Mutational analysis of a nanobody designed against prebacteriocin

The target was prebacteriocin from Loigolactobacillus rennini.

Target sequence: MAVMAKQAKAEQLMAQLSAAYSDSVVKRLPILRDYLLKAASGLNRSGDAALVASKLYQKLALYQSVHKQAMPPAIALLQQQLKKQALKYDATAIIATLFPFWL

Starting nanobody (VHH), numbered sequentially along the chain, as is the target: EVQLVESGGGLVQAGGSLRLSCAASGSISNSFLQRWYRQAPGKQRELVASIFPDGITNYVDSVKGRFTISRDNAENTLYLQMNSLKPEDTAVYYCWDLDPGGSYSIYWGQGTQVTVSS

Co-folded model of the target and the binder:
């Protein structure tokens, strides 16, 4: 059960990366294409969708801050998809952040 | 729709070589990730090798240094060069393709038998 759920999340993220990679605007942005391929390669090796999504989300945020331009719509969609995939890693950080104040 | 047909399997002595081909009925230039899998009798299907559009490859440890995955977009063909074959490489080999056309379509070939005699 857990192995099949992990595989399904990895397959979903791989498809999301593929869709972003194939976008006509993204095809002209070599830095973003490289980020997508490296994330996909890491995902292919580890199968850890949440970790890969978290790392790629951080890279995209840095790219956006440096380039000071609106992200292509395909990347903006991917950013939302990555945020959803990464929530499992953020759950522990959210709990730890709230724990000292509420107990 | 893409159909995948493997060929190049057969009987070979240990230490020998085979080259498997996976011919696609449509363009593979849009494929994002291609793989070879194998299934030995009584065992689960296992990943053997993967290739991405930029040429990055991955292999299962048991075949590293012996097998090479490659692709030829002009010929719409995926390859697996298998050298230094061992009896434990005996399996049905399947090609696999993720279509980047946004449909989440995964395509499998029918398989080709590889038999390595000791």
């Amino acid at each position: 059960m857990a192995v099949m759920a992990k595989q399904a999340k990895a397959e979903q993220l791989m498809a999301q990366l593929s869709a972003a990679y194939s976008d006509s605007v993204v095809k002209r942005l070599p830095i973003l294409r490289d980020y997508l391929l490296k994330a996909a390669s890491g995902l292919n090796r580890s199968g850890d969708a949440a970790l890969v999504a978290s790392k790629l989300y951080q890279k995209l945020a840095l790219y956006q801050s440096v380039h000071k331009q609106a992200m292509p719509p395909a990347i903006a969609l991917l950013q939302q998809q990555l945020k959803k995939q990464a929530l499992k890693y953020d759950a522990t950080a959210i709990i730890a952040t709230l724990f000292p104040f509420w107990l | 729709e893409v159909q995948l047909v493997e060929s190049g399997g057969g009987l070979v002595q240990a230490g020998g070589s085979l080259r498997l081909s996976c011919a696609a009925s449509g363009s593979i230039s849009n494929s994002f990730l291609q793989r070879w899998y194998r299934q030995a009798p009584g065992k689960q299907r296992e990943l053997v090798a993967s290739i991405f559009p930029d040429g990055i490859t991955n292999y299962v440890d048991s075949v590293k240094g012996r097998f090479t995955i490659s692709r030829d977009n002009a010929e719409n063909t995926l390859y697996l060069q298998m050298n230094s074959l061992k009896p434990e490489d005996t399996a049905v080999y399947y090609c696999w393709d993720l279509d980047p056309g946004g449909s989440y379509s995964i395509y499998w070939g029918q398989g080709t038998q590889v038999t390595v005699s000791s």

All structures and effects described here were predicted by computer, and none was confirmed by experiment.

The first trial introduced G102S into CDR3 of the starting nanobody, which served as the initial template. Gly102 had no stable contact with the target. The mutation was computed to be unfavorable, and the template was retained. Ser102 made no stable contact either, so the interface offered no explanation for the decline.

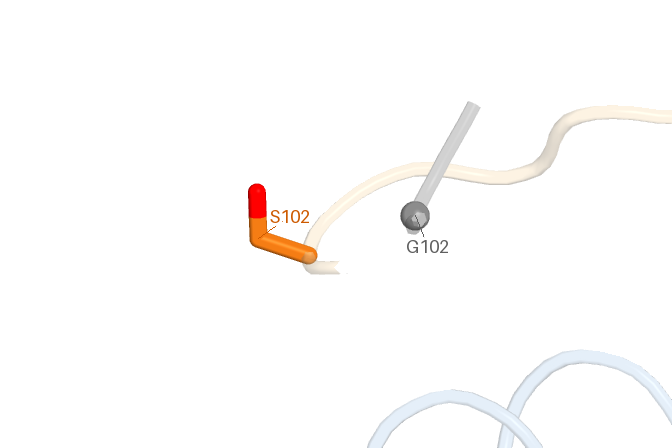
G102S, with no target residue near enough to draw; in the close-ups, old side chains are gray, new ones orange and target residues blue. Throughout, dashed lines are the polar contacts of just the one model drawn; the discussion ignores those that don't recur across predictions.

R35E replaced a CDR1 arginine that hydrogen-bonded to target Asn44. Computed binding fell sharply, and the mutation was discarded. The variant could not be placed reliably on the target. Glutamate is shorter than arginine, opposite in charge and unable to donate a hydrogen bond, so it probably could not maintain the link to Asn44.

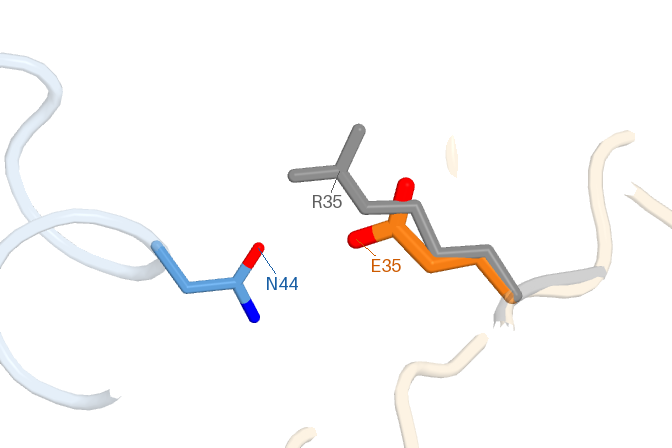
R35E near target Asn44, with the variant superposed on the template's pose.

F52V changed a CDR2 phenylalanine that lay against target Met14, Ala40, Ser41 and Asn44. This was computed to be strongly unfavorable, and the template stood. No dependable binding mode emerged. Valine is also hydrophobic, but it was presumably too small to cover the helical surface spanned by the ring.

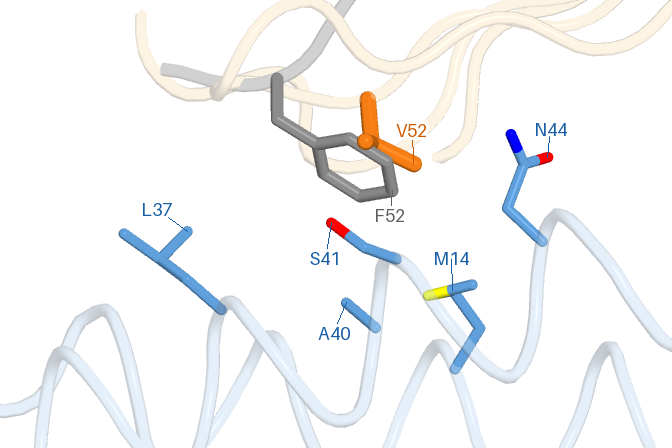
F52V with target Met14, Leu37, Ala40, Ser41 and Asn44.

The neighboring CDR2 residue, Pro53, rested on target Tyr21 and was mutated in P53V. Computed binding went up, and the variant became the template. Val53 touched the same tyrosine, so the gain involved no new partner. Its branched side chain may have fitted the aromatic ring better, or removing proline may have let the loop settle more comfortably.

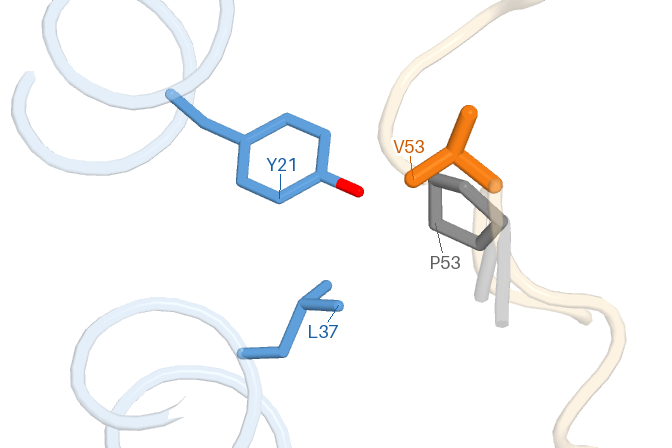
P53V with target Tyr21 and Leu37.

S50R exchanged a CDR2 serine that, like binder Arg35, hydrogen-bonded to target Asn44. The result was a large drop in computed binding, and Ser50 was kept. The position of the variant on the target was uncertain. Although arginine can donate hydrogen bonds, a site suited to a short hydroxyl side chain probably had no room for it, and it would have added a positive charge near target Arg45.

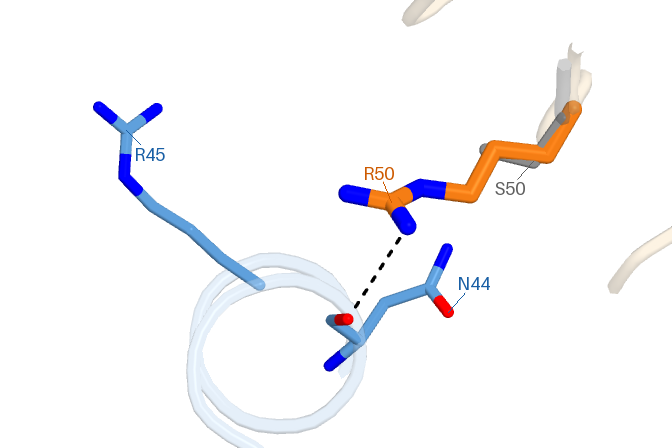
S50R with target Asn44 and Arg45.

The next trial combined F32W/N58S/L98F. In CDR1, Phe32 nestled among target Met14, Leu17, Ser18, Tyr21, Leu37 and Ala40. Asn58 in CDR2 had hydrogen-bonded to Asn44 in the starting model, and Leu98 in CDR3 contacted Met14, Ala15 and Ser18. The combination was computed to be highly unfavorable and was dropped. It yielded no trustworthy complex. Enlarging both side chains beside Met14 may have overfilled the interface, but the individual effects could not be separated.

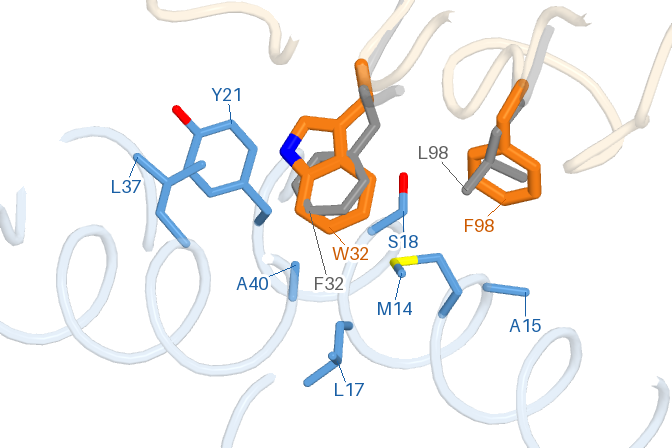
F32W and L98F with target Met14, Ala15, Leu17, Ser18, Tyr21, Leu37 and Ala40.

V53Y revisited the CDR2 position where valine lay against target Tyr21. Computed binding went down steeply, so Val53 remained. The variant had no well-defined placement. Since both proline and valine had been accommodated, the space beside Tyr21 and Leu37 appeared to suit a compact nonpolar side chain and to be too tight for an aromatic ring.

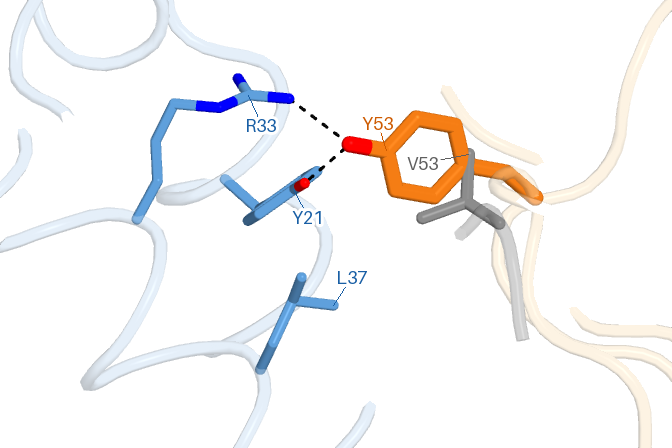
V53Y with target Tyr21, Arg33 and Leu37.

P100L altered a CDR3 proline that only grazed target Ser18 and Ser22. The mutation was computed to be favorable and joined Val53 in the template. Leu100 formed no persistent contact in this model, leaving the improvement without a direct explanation. Releasing the backbone constraint of proline may have allowed CDR3 to adopt a more suitable shape.

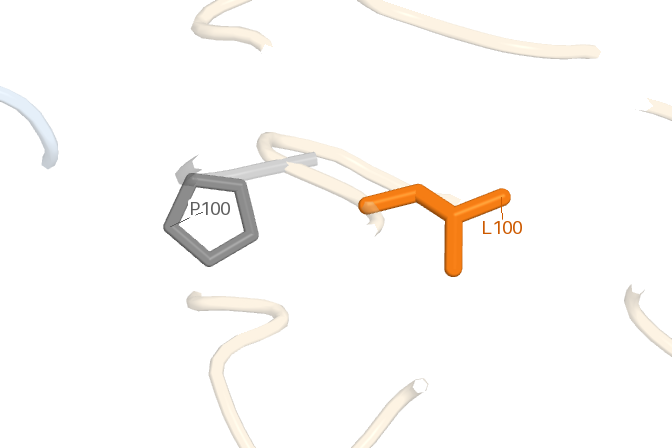
P100L, with the earlier binder superposed on the new pose and no target residue near enough to draw.

G102S was then tested on this template, in which Gly102 still lacked a stable target contact. Computed binding went down, and glycine was retained. Ser102 did not engage the target, although other contacts appeared: the backbone of binder Asp99 hydrogen-bonded to Ser18, Leu100 met Ser22, and Tyr104 met Ala15. These additions did not account for the result, and they showed that a design can gain contacts while its predicted binding weakens.

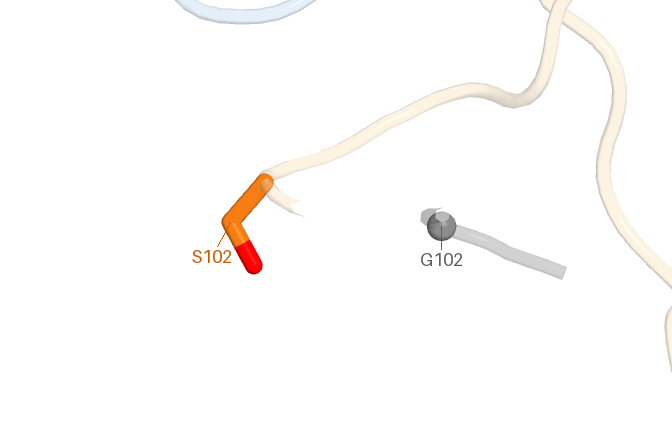
G102S, with the earlier binder superposed on the new pose and no target residue within drawing range.

N58D/Y104R changed CDR2 and CDR3 together. In the template, Asn58 now only brushed target Ser41, Asn44 and Arg45, while Tyr104 lay against Ala19. The pair raised computed binding, and both mutations were carried forward. Arg104 kept the Ala19 contact and added a hydrogen bond to Ser22, whereas Asp58 remained in light contact with Asn44 and Arg45. The new hydrogen bond may have helped, as may the negative charge near Arg45, but neither mutation was tested alone.

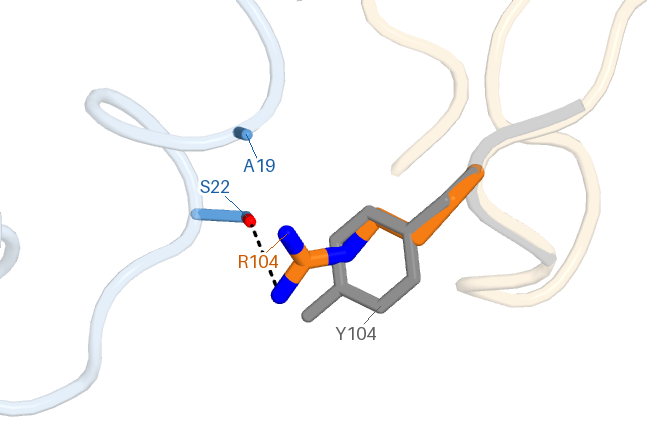
Y104R with target Ala19 and Ser22.

S50T/D54S/D99N made modest changes to polar residues. In CDR2, Ser50 hydrogen-bonded to target Asn44 and Asp54 touched Leu37, while Asp99 in CDR3 hydrogen-bonded to Ser18. The set was computed to be unfavorable and was not adopted. Thr50 preserved the bond to Asn44 and also pressed against that residue, Ser54 still touched Leu37, and Asn99 bonded to Ser22 instead of Ser18. Elsewhere, binder Phe32 lost Leu37, Phe52 lost Met14 and Arg104 lost Ala19. This looser packing may have caused the decline, which could not be assigned to any one mutation.

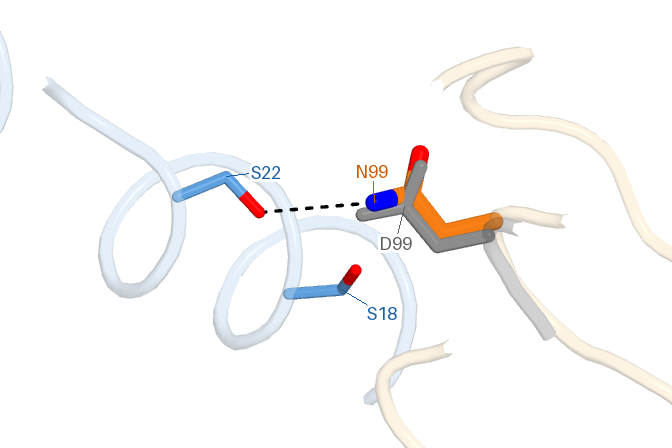
D99N with target Ser18 and Ser22.

F32R/R35Y/L98V involved the phenylalanine seated between target Met14, Tyr21, Leu37 and their neighbors, the arginine bonded to Asn44, and the leucine touching Met14 and Ser18. Computed binding went down by a wide margin, and the template was unchanged. No credible pose was obtained. Arg32 would have put a charge into a largely nonpolar patch, Tyr35 would have changed the geometry of bonding to Asn44, and Val98 would have had less reach. Any of these could have contributed.

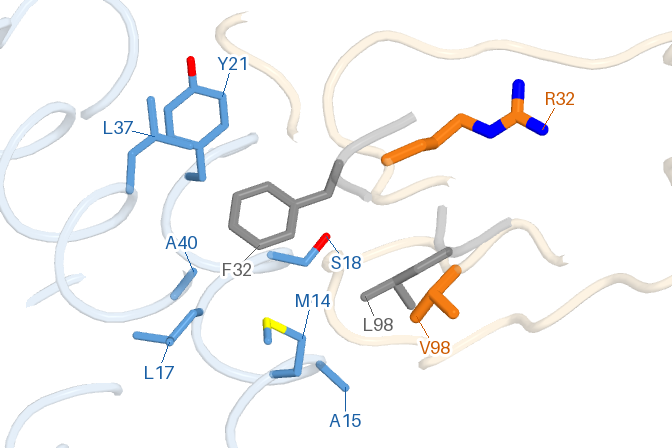
F32R and L98V, superposed on the template's pose, with target Met14, Ala15, Leu17, Ser18, Tyr21, Leu37 and Ala40.

F52Y added a hydroxyl to the CDR2 ring that covered target Met14, Ala40, Ser41 and Asn44. It was computed to be unfavorable, though less so than F52V, and Phe52 stayed. Tyr52 retained Ala40, Ser41 and Asn44 and formed a hydrogen bond to Asn44, but it no longer touched Met14. The new bond evidently did not compensate for shifting the ring or accommodating a polar group. Together, the two substitutions suggested that this site preferred a large, wholly nonpolar ring.

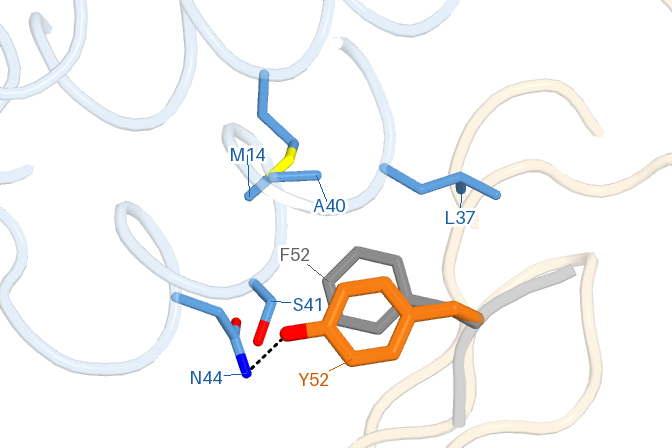
F52Y with target Met14, Leu37, Ala40, Ser41 and Asn44.

G102S was next applied to the template containing Asp58 and Arg104, where Gly102 remained without a stable partner. The mutation lowered computed binding and was set aside. Ser102 gained no contact, and the hydrogen bond from binder Arg104 to target Ser22 disappeared. Across the templates tested, serine may have restricted the loop without reaching far enough to offer anything in return.

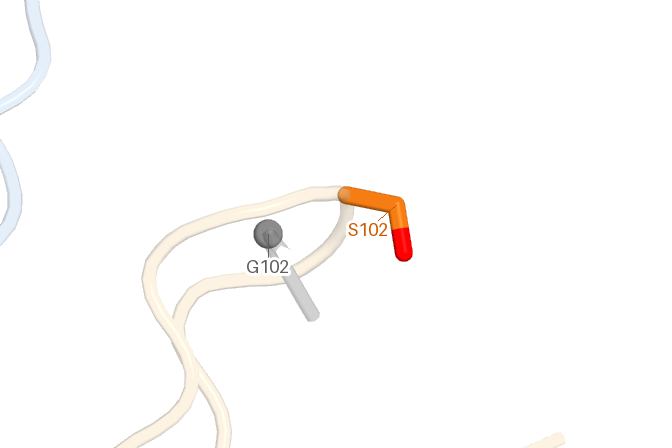
G102S in the template carrying Arg104, with no target residue near enough to draw.

D99P replaced the CDR3 aspartate that hydrogen-bonded to target Ser18. Computed binding was essentially unchanged, and the template was kept. Pro99 bonded to Ser18 through its backbone, as did Gly101, and Leu100 came to rest on Tyr21 and Ser22. Meanwhile, Leu98 lost Ser18, and Arg104 lost both Ala19 and its bond to Ser22. The gains and losses apparently balanced, suggesting that the aspartate side chain was dispensable.

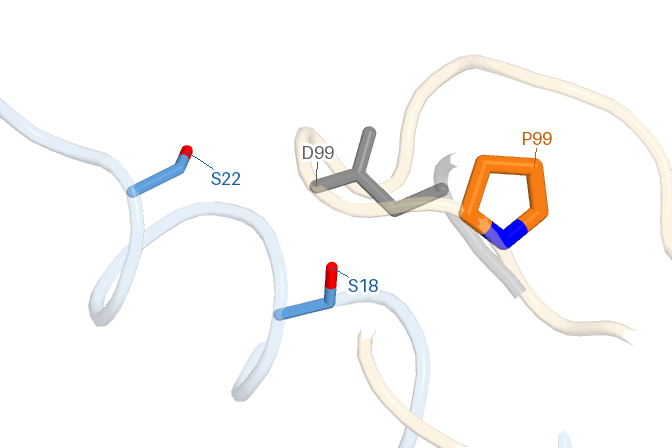
D99P with target Ser18 and Ser22.

I56S/D99P/G102W combined that substitution for the Ser18-bonded aspartate with changes at CDR2 Ile56 and CDR3 Gly102, neither of which had a stable target contact. Computed binding went up, and the variant became the template. Ser56 made no lasting contact, but Trp102 lay across target Ala19, Ala74 and Leu77. The backbones of Pro99 and Gly101 hydrogen-bonded to Ser18, Gly101 also bonded to the backbone of Ala19, and Leu100 touched Ser22. Phe52 lost Met14, Leu98 lost Ser18 and Arg104 lost Ala19. Because D99P alone had been neutral, the likeliest source of the gain was the tryptophan reaching a nonpolar patch that serine had not. A contribution from I56S, or from the mutations acting together, could not be excluded.

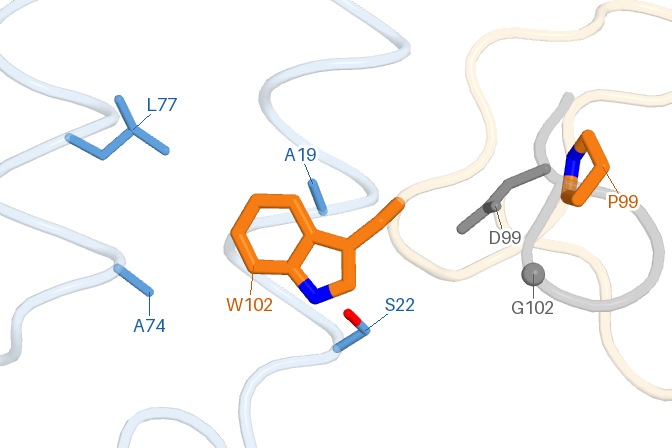
G102W and D99P with target Ala19, Ser22, Ala74 and Leu77, with the earlier binder superposed on the new pose.

This variant, carrying P53V/I56S/N58D/D99P/P100L/G102W/Y104R, was the best design overall. Its computed binding was far above that of the starting nanobody, and its interface was predicted with confidence.

Final sequence: EVQLVESGGGLVQAGGSLRLSCAASGSISNSFLQRWYRQAPGKQRELVASIFVDGSTDYVDSVKGRFTISRDNAENTLYLQMNSLKPEDTAVYYCWDLPLGWSRSIYWGQGTQVTVSS

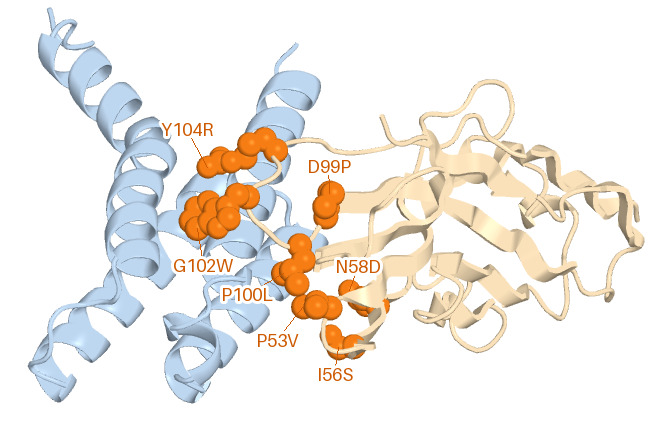
The final complex, with the target in pale blue, the binder in pale orange and the side chains that differ from the start as orange spheres.

Overall, the predictions favored a nonpolar core on the target's helices, bordered by hydrogen bonds. Binder Phe32 occupied the patch around target Met14, Leu17, Tyr21, Leu37 and Ala40, with Leu33 and Leu98 also on Met14, Asp54 on Leu37 and Ile106 on Glu11. Position 52 did best with phenylalanine over Ala40, Ser41 and Asn44, and position 53 with a compact valine against Tyr21. Target Asn44 was well served by the long donor Arg35 and the small hydroxyl of Ser50, with Asp58 beside Arg45. In CDR3, the best design used backbone hydrogen bonds from Pro99 and Gly101 along Ser18 and Ala19, leucine at position 100 by Ser22, and a large aromatic side chain at 102 over Ala19, Ala74 and Leu77. Arg104 was retained but was not among the final stable contacts.

The predictions argued against an acidic residue at position 35, arginine at 50, valine or tyrosine at 52, a bulky ring at 53 and serine at 102. They also favored leaving Phe32 and Leu98 in place, although those residues were changed only in combination with others.